The starting design is a nanobody modelled against an IS110 family transposase from bacteria, possibly just one domain of that protein.

Target sequence: MKFYIKQHKYYCSIDLHTRSMYVCILDSKSQVKFHKNIKTSPDALMKAIKPYLDDLVVAHVLPALGSRFL

Starting nanobody: QVQLQESGGGLVQAGDSLRLSCAASGRTSSIGAMGWFRQAPGKEREFVAGILWELGLAHYADFVKGRFTISRDNVKNTVYLQMNSLKPEDTAVYYCAAARESAFSRKPSYYDYWGQGTQVTVSS

The two are predicted to dock like this:
Amino acid sequence: MKFYIKQHKYYCSIDLHTRSMYVCILDSKSQVKFHKNIKTSPDALMKAIKPYLDDLVVAHVLPALGSRFL
Amino acid sequence: QVQLQESGGGLVQAGDSLRLSCAASGRTSSIGAMGWFRQAPGKEREFVAGILWELGLAHYADFVKGRFTISRDNVKNTVYLQMNSLKPEDTAVYYCAAARESAFSRKPSYYDYWGQGTQVTVSS
């Protein structure tokens, strides 16, 4: 694990687009727990990640869309 | 290094509200997430609320049940905890914490930086 200072149970990657986003959640054994295209909204994202909030790293690839959630 | 300073604690009565603030200074560009923990006498430090810095997404411990709201101010590098409908069980020292990774975690060991804490006391 070259890039992780700490281990986590779940890892979430988000490919953000204006109207939709691809959300992928993996566990620590790289098993896919969630892999869907969903509406670009904070509520939709929180609903998708809610089962994994115990220990979840979140990354996204489009920072401009990330700031619109604020 | 990042330094965190809490403020806003105090003595209130059950049912009252308080707003805690935590100002971050130093290398604040390295912050990926911030959160609040609390510690009552004789108990372990427990997670209250967390927020991802970049996305602004928040999550809460189950006991919060909509009574507390975490928020942040990008310009001031400050995180807030609005605490409503306070109960005597909420009496604790409240700690602000920050982590370099953008992650939700309830474990104190995940967080890299800690404030000194602010006392919240709720009397019946």
């Amino acid at each position: 694990m070259k890039f992780y200072i700490k281990q986590h149970k779940y890892y979430c990657s988000i490919d953000l687009h204006t109207r939709s986003m691809y959300v992928c959640i993996l566990d620590s054994k790289s098993q896919v727990k969630f892999h869907k295209n969903i509406k670009t909204s904070p509520d939709a994202l929180m609903k998708a990640i809610k089962p994994y909030l115990d220990d979840l790293v979140v990354a996204h690839v489009l920072p401009a869309l990330g700031s619109r959630f604020l | 290094q990042v330094q965190l300073q809490e403020s806003g604690g105090g003595l209130v009565q059950a049912g009252d509200s308080l707003r805690l603030s935590c100002a971050a200074s130093g290398r604040t560009s390295s912050i990926g997430a911030m959160g609040w923990f609390r510690q009552a006498p004789g108990k372990e430090r427990e997670f209250v609320a967390g927020i991802l810095w970049e996305l602004g997404l928040a999550h809460y411990a189950d006991f919060v049940k909509g009574r507390f709201t975490i928020s942040r101010d990008n310009v001031k590098n400050t995180v807030y905890l609005q605490m409503n409908s306070l109960k005597p069980e909420d009496t604790a020292v409240y700690y602000c914490a920050a982590a370099r990774e953008s992650a939700f975690s309830r474990k104190p060991s995940y967080y890299d930086y800690w404030g000194q804490g602010t006392q919240v006391t709720v009397s019946s």

Every structure here is a prediction, and every binding outcome is computed from those structures rather than measured. Residues are numbered sequentially along each chain, without an antibody numbering scheme.

The nanobody's CDR3 lies along a target strand, with Ser102 and Phe104 making backbone hydrogen bonds to the target's Val58 and Leu56. Phe104 and CDR2's Leu57 share a hydrophobic patch formed by the target's Leu45, Met46, Ile49 and Leu53. Elsewhere, the binder's Glu54 and Leu55 meet the target's His60, while Tyr110 rests on the target's Lys6 and His8. All swaps are made in the binder, each on the running best, which at first is this design.

Trial 1 pairs S109K with Y110D in CDR3, and predicted affinity is about the same. Lys109 only grazes the target's Lys6, as the serine did. Asp110 gives up the tyrosine's contacts with Lys6 and His8 and brings a like charge near the target's Asp55. The binder's Glu101 gains packing on His8, which may compensate. Neither swap is kept.

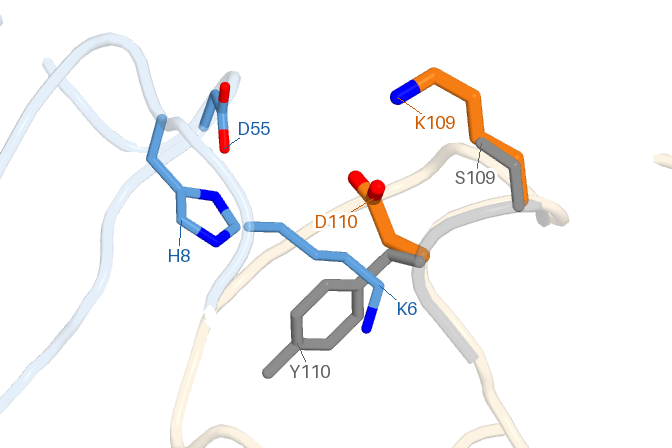
S109K and Y110D near the target's Lys6, His8 and Asp55, with old side chains gray, new ones orange and target residues blue. Only one of the repeated predictions is pictured each time, with dashes for its possible hydrogen bonds; some don't hold up in repeat predictions, and the text doesn't count them.

Trial 2 makes L55M in CDR2, with no real change in predicted binding. Leucine packed on the target's His60, and the longer methionine also reaches Ile14 and Phe69. The wider contact brings no evident benefit, so leucine stays.

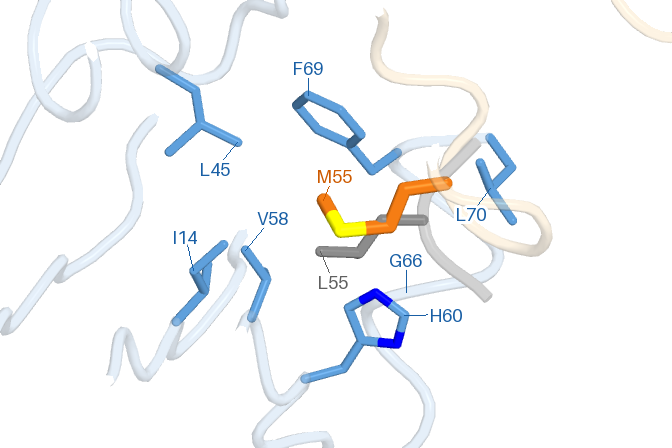
L55M among target residues including Ile14, His60 and Phe69.

Trial 3 combines R100Q and A103R in CDR3, and the design is predicted to bind more weakly. Arg100 had only brushed the target's Ile5, while Ala103 packed on its Val57. A long, charged arginine may fit poorly against that valine, but the variant's placement is too uncertain to read new contacts or blame either swap. Both are dropped.

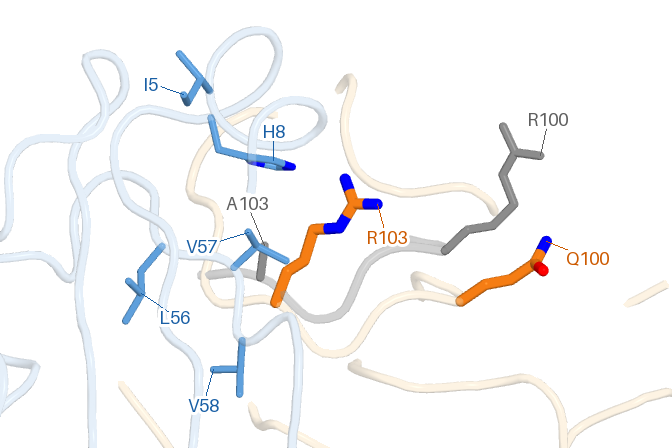
R100Q and A103R beside the target's Ile5, Val57 and neighbouring residues.

With S109N in trial 4, predicted affinity holds level. Both small polar side chains sit at the fringe of the interface, scarcely reaching the target's Lys6, and serine is retained.

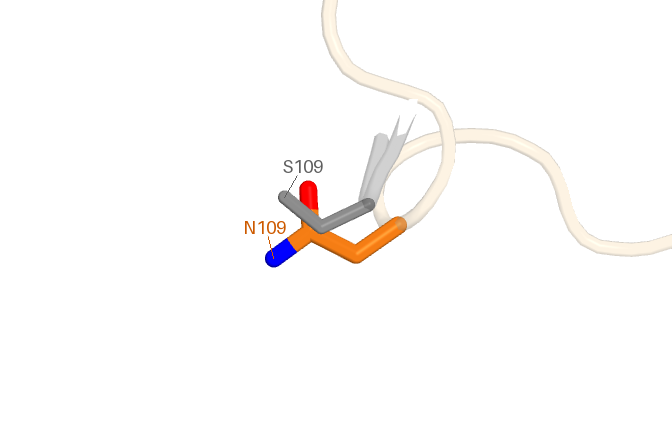
S109N, with no target residue close enough to draw.

Trial 5 introduces S105Q in CDR3, and the nanobody is predicted to bind more tightly. Serine hardly reached the target's Asp54 and Asp55, whereas glutamine is long enough to hydrogen-bond to Asp55, a likely source of the gain. The interface also shifts: the binder's Glu54 and Leu55 leave His60, while its Leu57, Glu101 and Phe104 gain packing on the target's Phe69, His8 and Leu56, respectively. This becomes the running best.

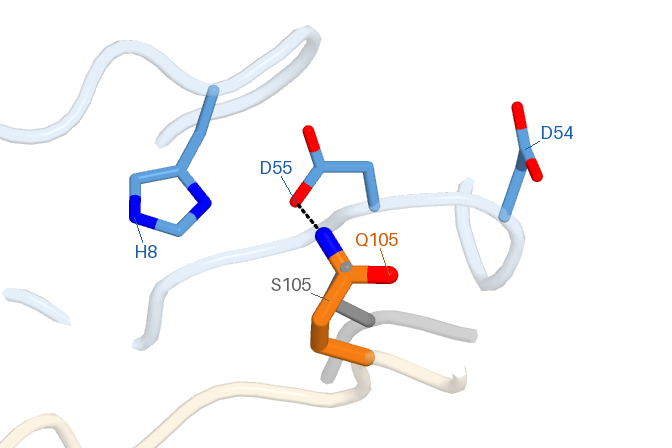
S105Q next to the target's His8, Asp54 and Asp55.

In trial 6, S102R gives higher predicted affinity. In the running best, Ser102 held the target's Val58 only backbone to backbone. Arginine keeps that link, adds another hydrogen bond to the Val58 backbone and packs on the residue, although the binder's Leu57 loses Phe69. A long side chain with a hydrogen-bonding tip seems to suit this strand edge. Arg102 is carried forward with Gln105.

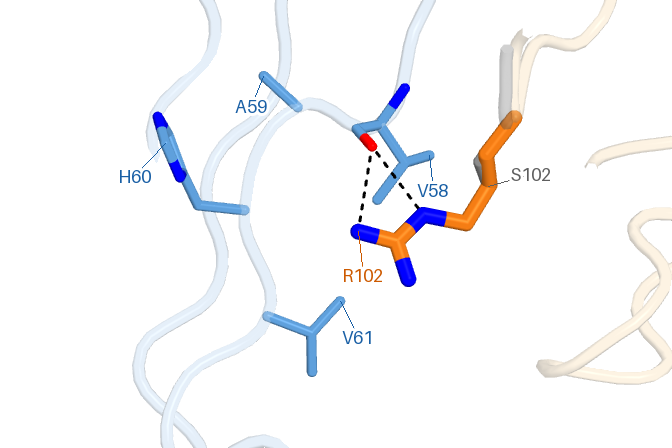
S102R alongside the target strand from Val58 to Val61.

Trial 7 tests R100Q alone, and predicted binding is essentially unchanged. Neither residue has a lasting target contact, and the binder's Leu57 slips off the target's Leu45 without apparent cost. This points to A103R as the likelier problem in trial 3, though the background has since changed. Arg100 stays.

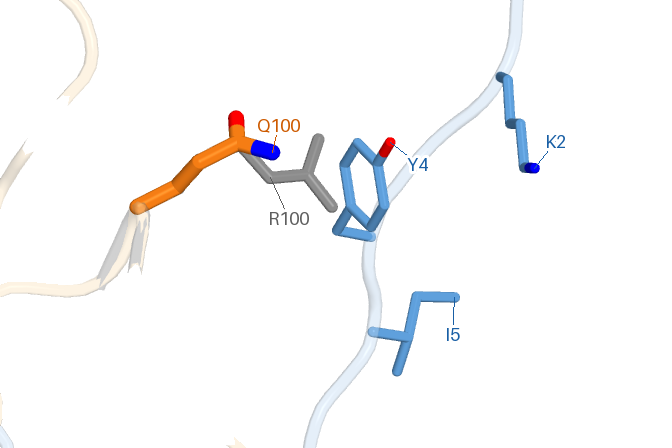
R100Q near the target's Lys2, Tyr4 and Ile5.

Trial 8 tries R102W, which is predicted to bind more weakly. Tryptophan preserves the backbone pairing and packing with the target's Val58 and also reaches Val61, but it lacks arginine's additional hydrogen bond. Extra hydrophobic contact apparently cannot replace that bond, and the swap is discarded.

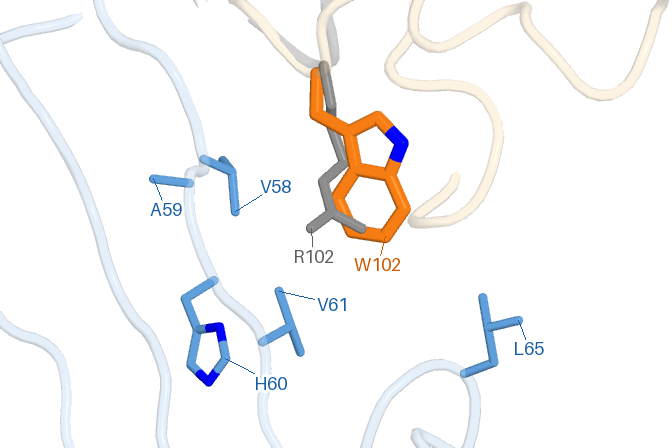
R102W against the target's Val58, Val61 and nearby residues.

Predicted affinity is lower for Y111N in trial 9. This CDR3 tyrosine made only glancing contact with the target's Lys6, and asparagine makes no steady contact, yet the effects spread. The binder's Gln105 loses its bond to Asp55, Phe104 leaves Met46, and Tyr110 trades packing on Lys6 for a bond to Asp55. Its Arg100 also comes near the like-charged Lys6. The ring may help hold the loop in shape, and Tyr111 remains.

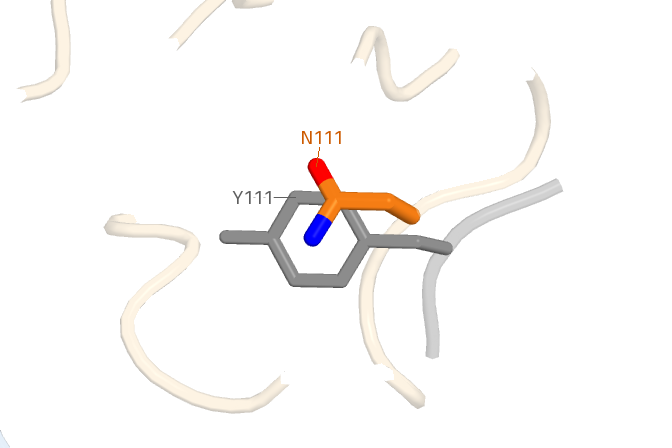
Y111N, with no target residue within drawing range.

Trial 10 makes R102V and F104V together, and the design is predicted to bind much more weakly. Both valines keep their backbone pairing, but Val102 lacks the additional bond to the target's Val58. Val104 still touches the target's Leu53 and Leu56 but falls short of Met46 and Ile49, which the phenyl ring covered. The binder's Leu57 also loses Pro42. An underfilled hydrophobic patch is a plausible cause, though the two swaps cannot be separated. Neither is kept.

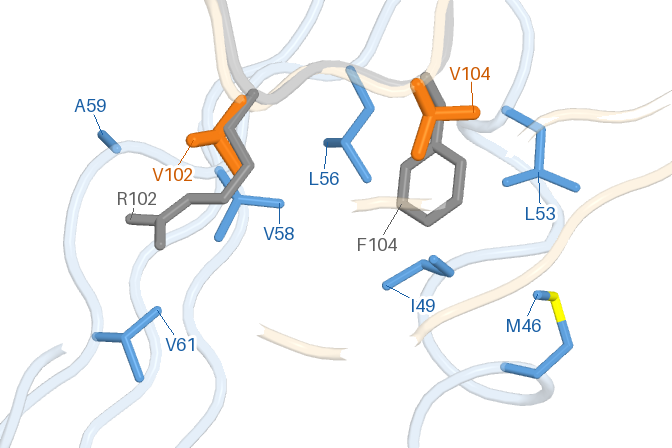
R102V and F104V facing target residues including Met46, Ile49, Leu53, Leu56 and Val58.

Trial 11 places S30P in CDR1, leaving predicted affinity about where it was. Neither serine nor proline engages the target, and the binder's Leu57 again loses Leu45 to little effect. The running best stands.

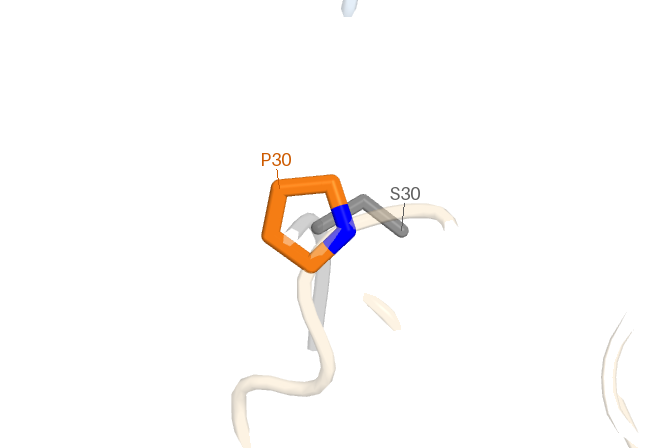
S30P, with no target residue near enough to show.

For L57I plus R102W in trial 12, predicted affinity is far lower. The binder's Leu57 packed on the target's Pro42, Leu45 and Met46; isoleucine keeps only Leu45 and picks up Phe69. Trp102 again lacks the additional bond to Val58. The drop exceeds that of R102W alone, suggesting that isoleucine, branched close to the backbone, fits this helix less well. Both swaps are set aside.

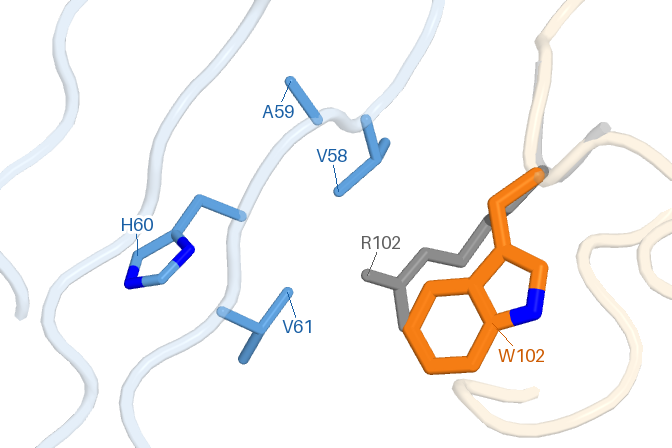
R102W beside the target's Val58, Ala59, His60 and Val61.

Trial 13, R106T in CDR3, is predicted to bind more weakly. Arginine only skimmed the target's Leu53 and Asp54, and threonine has no steady contact, so the contacts explain little. Positive charge near Asp54, its salt-bridge partner in the starting design, may still matter. Arg106 is retained.

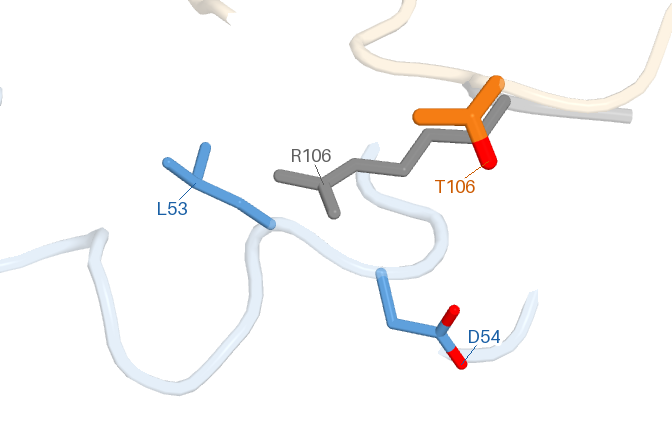
R106T near the target's Leu53 and Asp54.

Trial 14 makes L55Y, and predicted affinity falls sharply. By now the binder's Leu55 packs on the target's Val61 and Ser67, and tyrosine keeps only Val61. Although the binder's Leu52 gains Val58, its Leu57 loses Pro42 and Tyr110 loses hydrogen bonds to Lys6 and Gln7. The rigid ring may push the whole nanobody out of position, and it is not kept.

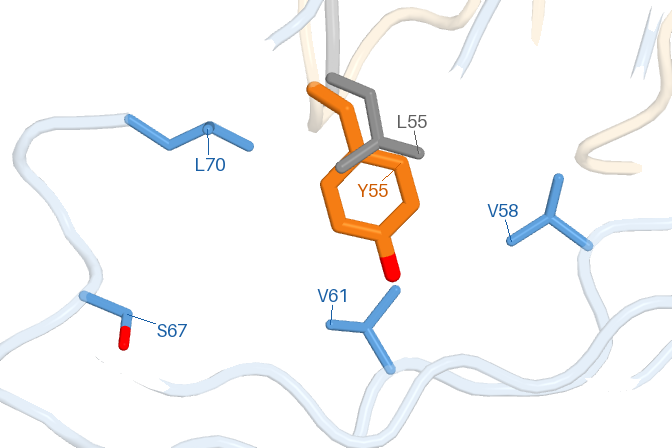
L55Y among the target's Val58, Val61, Ser67 and Leu70.

Trial 15 couples L55I with A58L in CDR2, and this design is predicted to bind far more weakly. Ile55 keeps the target's Val61 but exchanges Ser67 for Val58. The binder's Ala58 grazed the target's Met46, while leucine there finds no steady partner. Tyr110 again loses its bonds to Lys6 and Gln7. Either swap could be responsible, and both are dropped.

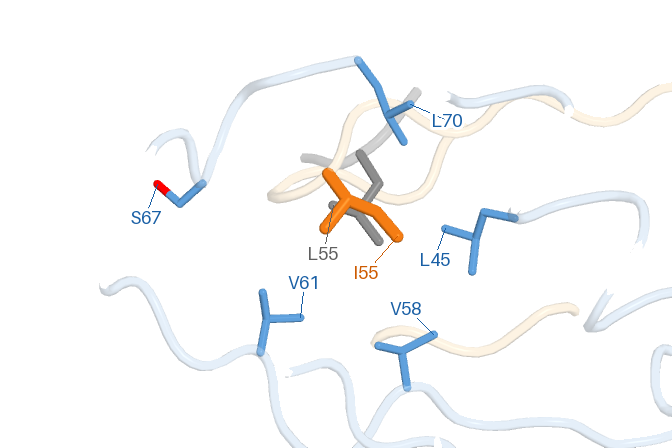
L55I surrounded by the target's Leu45, Val58, Val61, Ser67 and Leu70.

Trial 16 joins L55M with A99Y, and the nanobody is predicted to bind much more tightly. Met55 leaves the target's Val61, keeps Ser67 and adds Val58 and Leu70. In CDR3, Ala99 had no steady contact, but tyrosine packs on and hydrogen-bonds to the target's His8, taking over from the binder's Glu101. That glutamate now forms a salt bridge with the target's Lys2. The binder's Glu54 gains packing on Arg68 and Arg106 pairs with the backbone of the target's Asp54, while Leu57 loses Leu45. L55M alone was neutral earlier, which hints at Tyr99, but that was a different background and the credit stays with the pair. Both are kept.

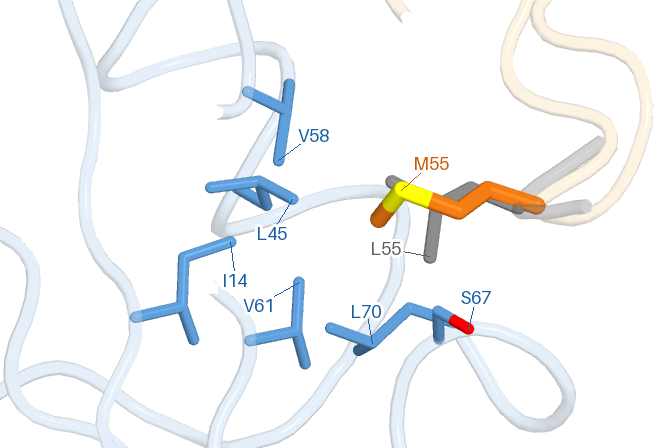
L55M amid target residues including Val58, Val61, Ser67 and Leu70.

This design is the overall best, carrying L55M, A99Y, S102R and S105Q. Its interface is modelled with confidence, and its predicted affinity is far higher than the starting design's.

Final nanobody: QVQLQESGGGLVQAGDSLRLSCAASGRTSSIGAMGWFRQAPGKEREFVAGILWEMGLAHYADFVKGRFTISRDNVKNTVYLQMNSLKPEDTAVYYCAAYRERAFQRKPSYYDYWGQGTQVTVSS

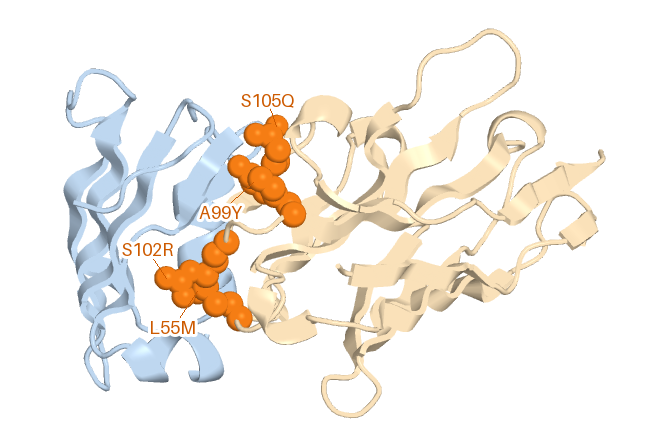
The final complex, with the target pale blue, the binder pale orange and side chains that differ from the start as orange spheres.

The predictions favor a binder whose CDR3 pairs backbone to backbone with the target's Asp54, Leu56 and Val58. Along that stretch they prefer arginine at binder position 102, probably a small residue at 103, a large hydrophobic ring at 104 and glutamine at 105 to reach the target's Asp55. In CDR2, they favor Leu57 against the target's Pro42 and Met46, and an aliphatic residue at 55, with flexible methionine in the best design. Tyr99 and Tyr110 cover the target's His8 and Lys6, although replacing Tyr110 was tolerated early on. The binder's Glu54 and Glu101 offer opposite charges to the target's Arg68 and Lys2.

The predictions argue against tyrosine at binder position 55, tryptophan at 102, and replacing Arg106 with threonine or Tyr111 with asparagine. Isoleucine at 55 or 57, leucine at 58, arginine at 103 and valine at 102 or 104 are also suspect, though each was seen only in a pair. The swaps tried singly at 30, 100 and 109 make little predicted difference.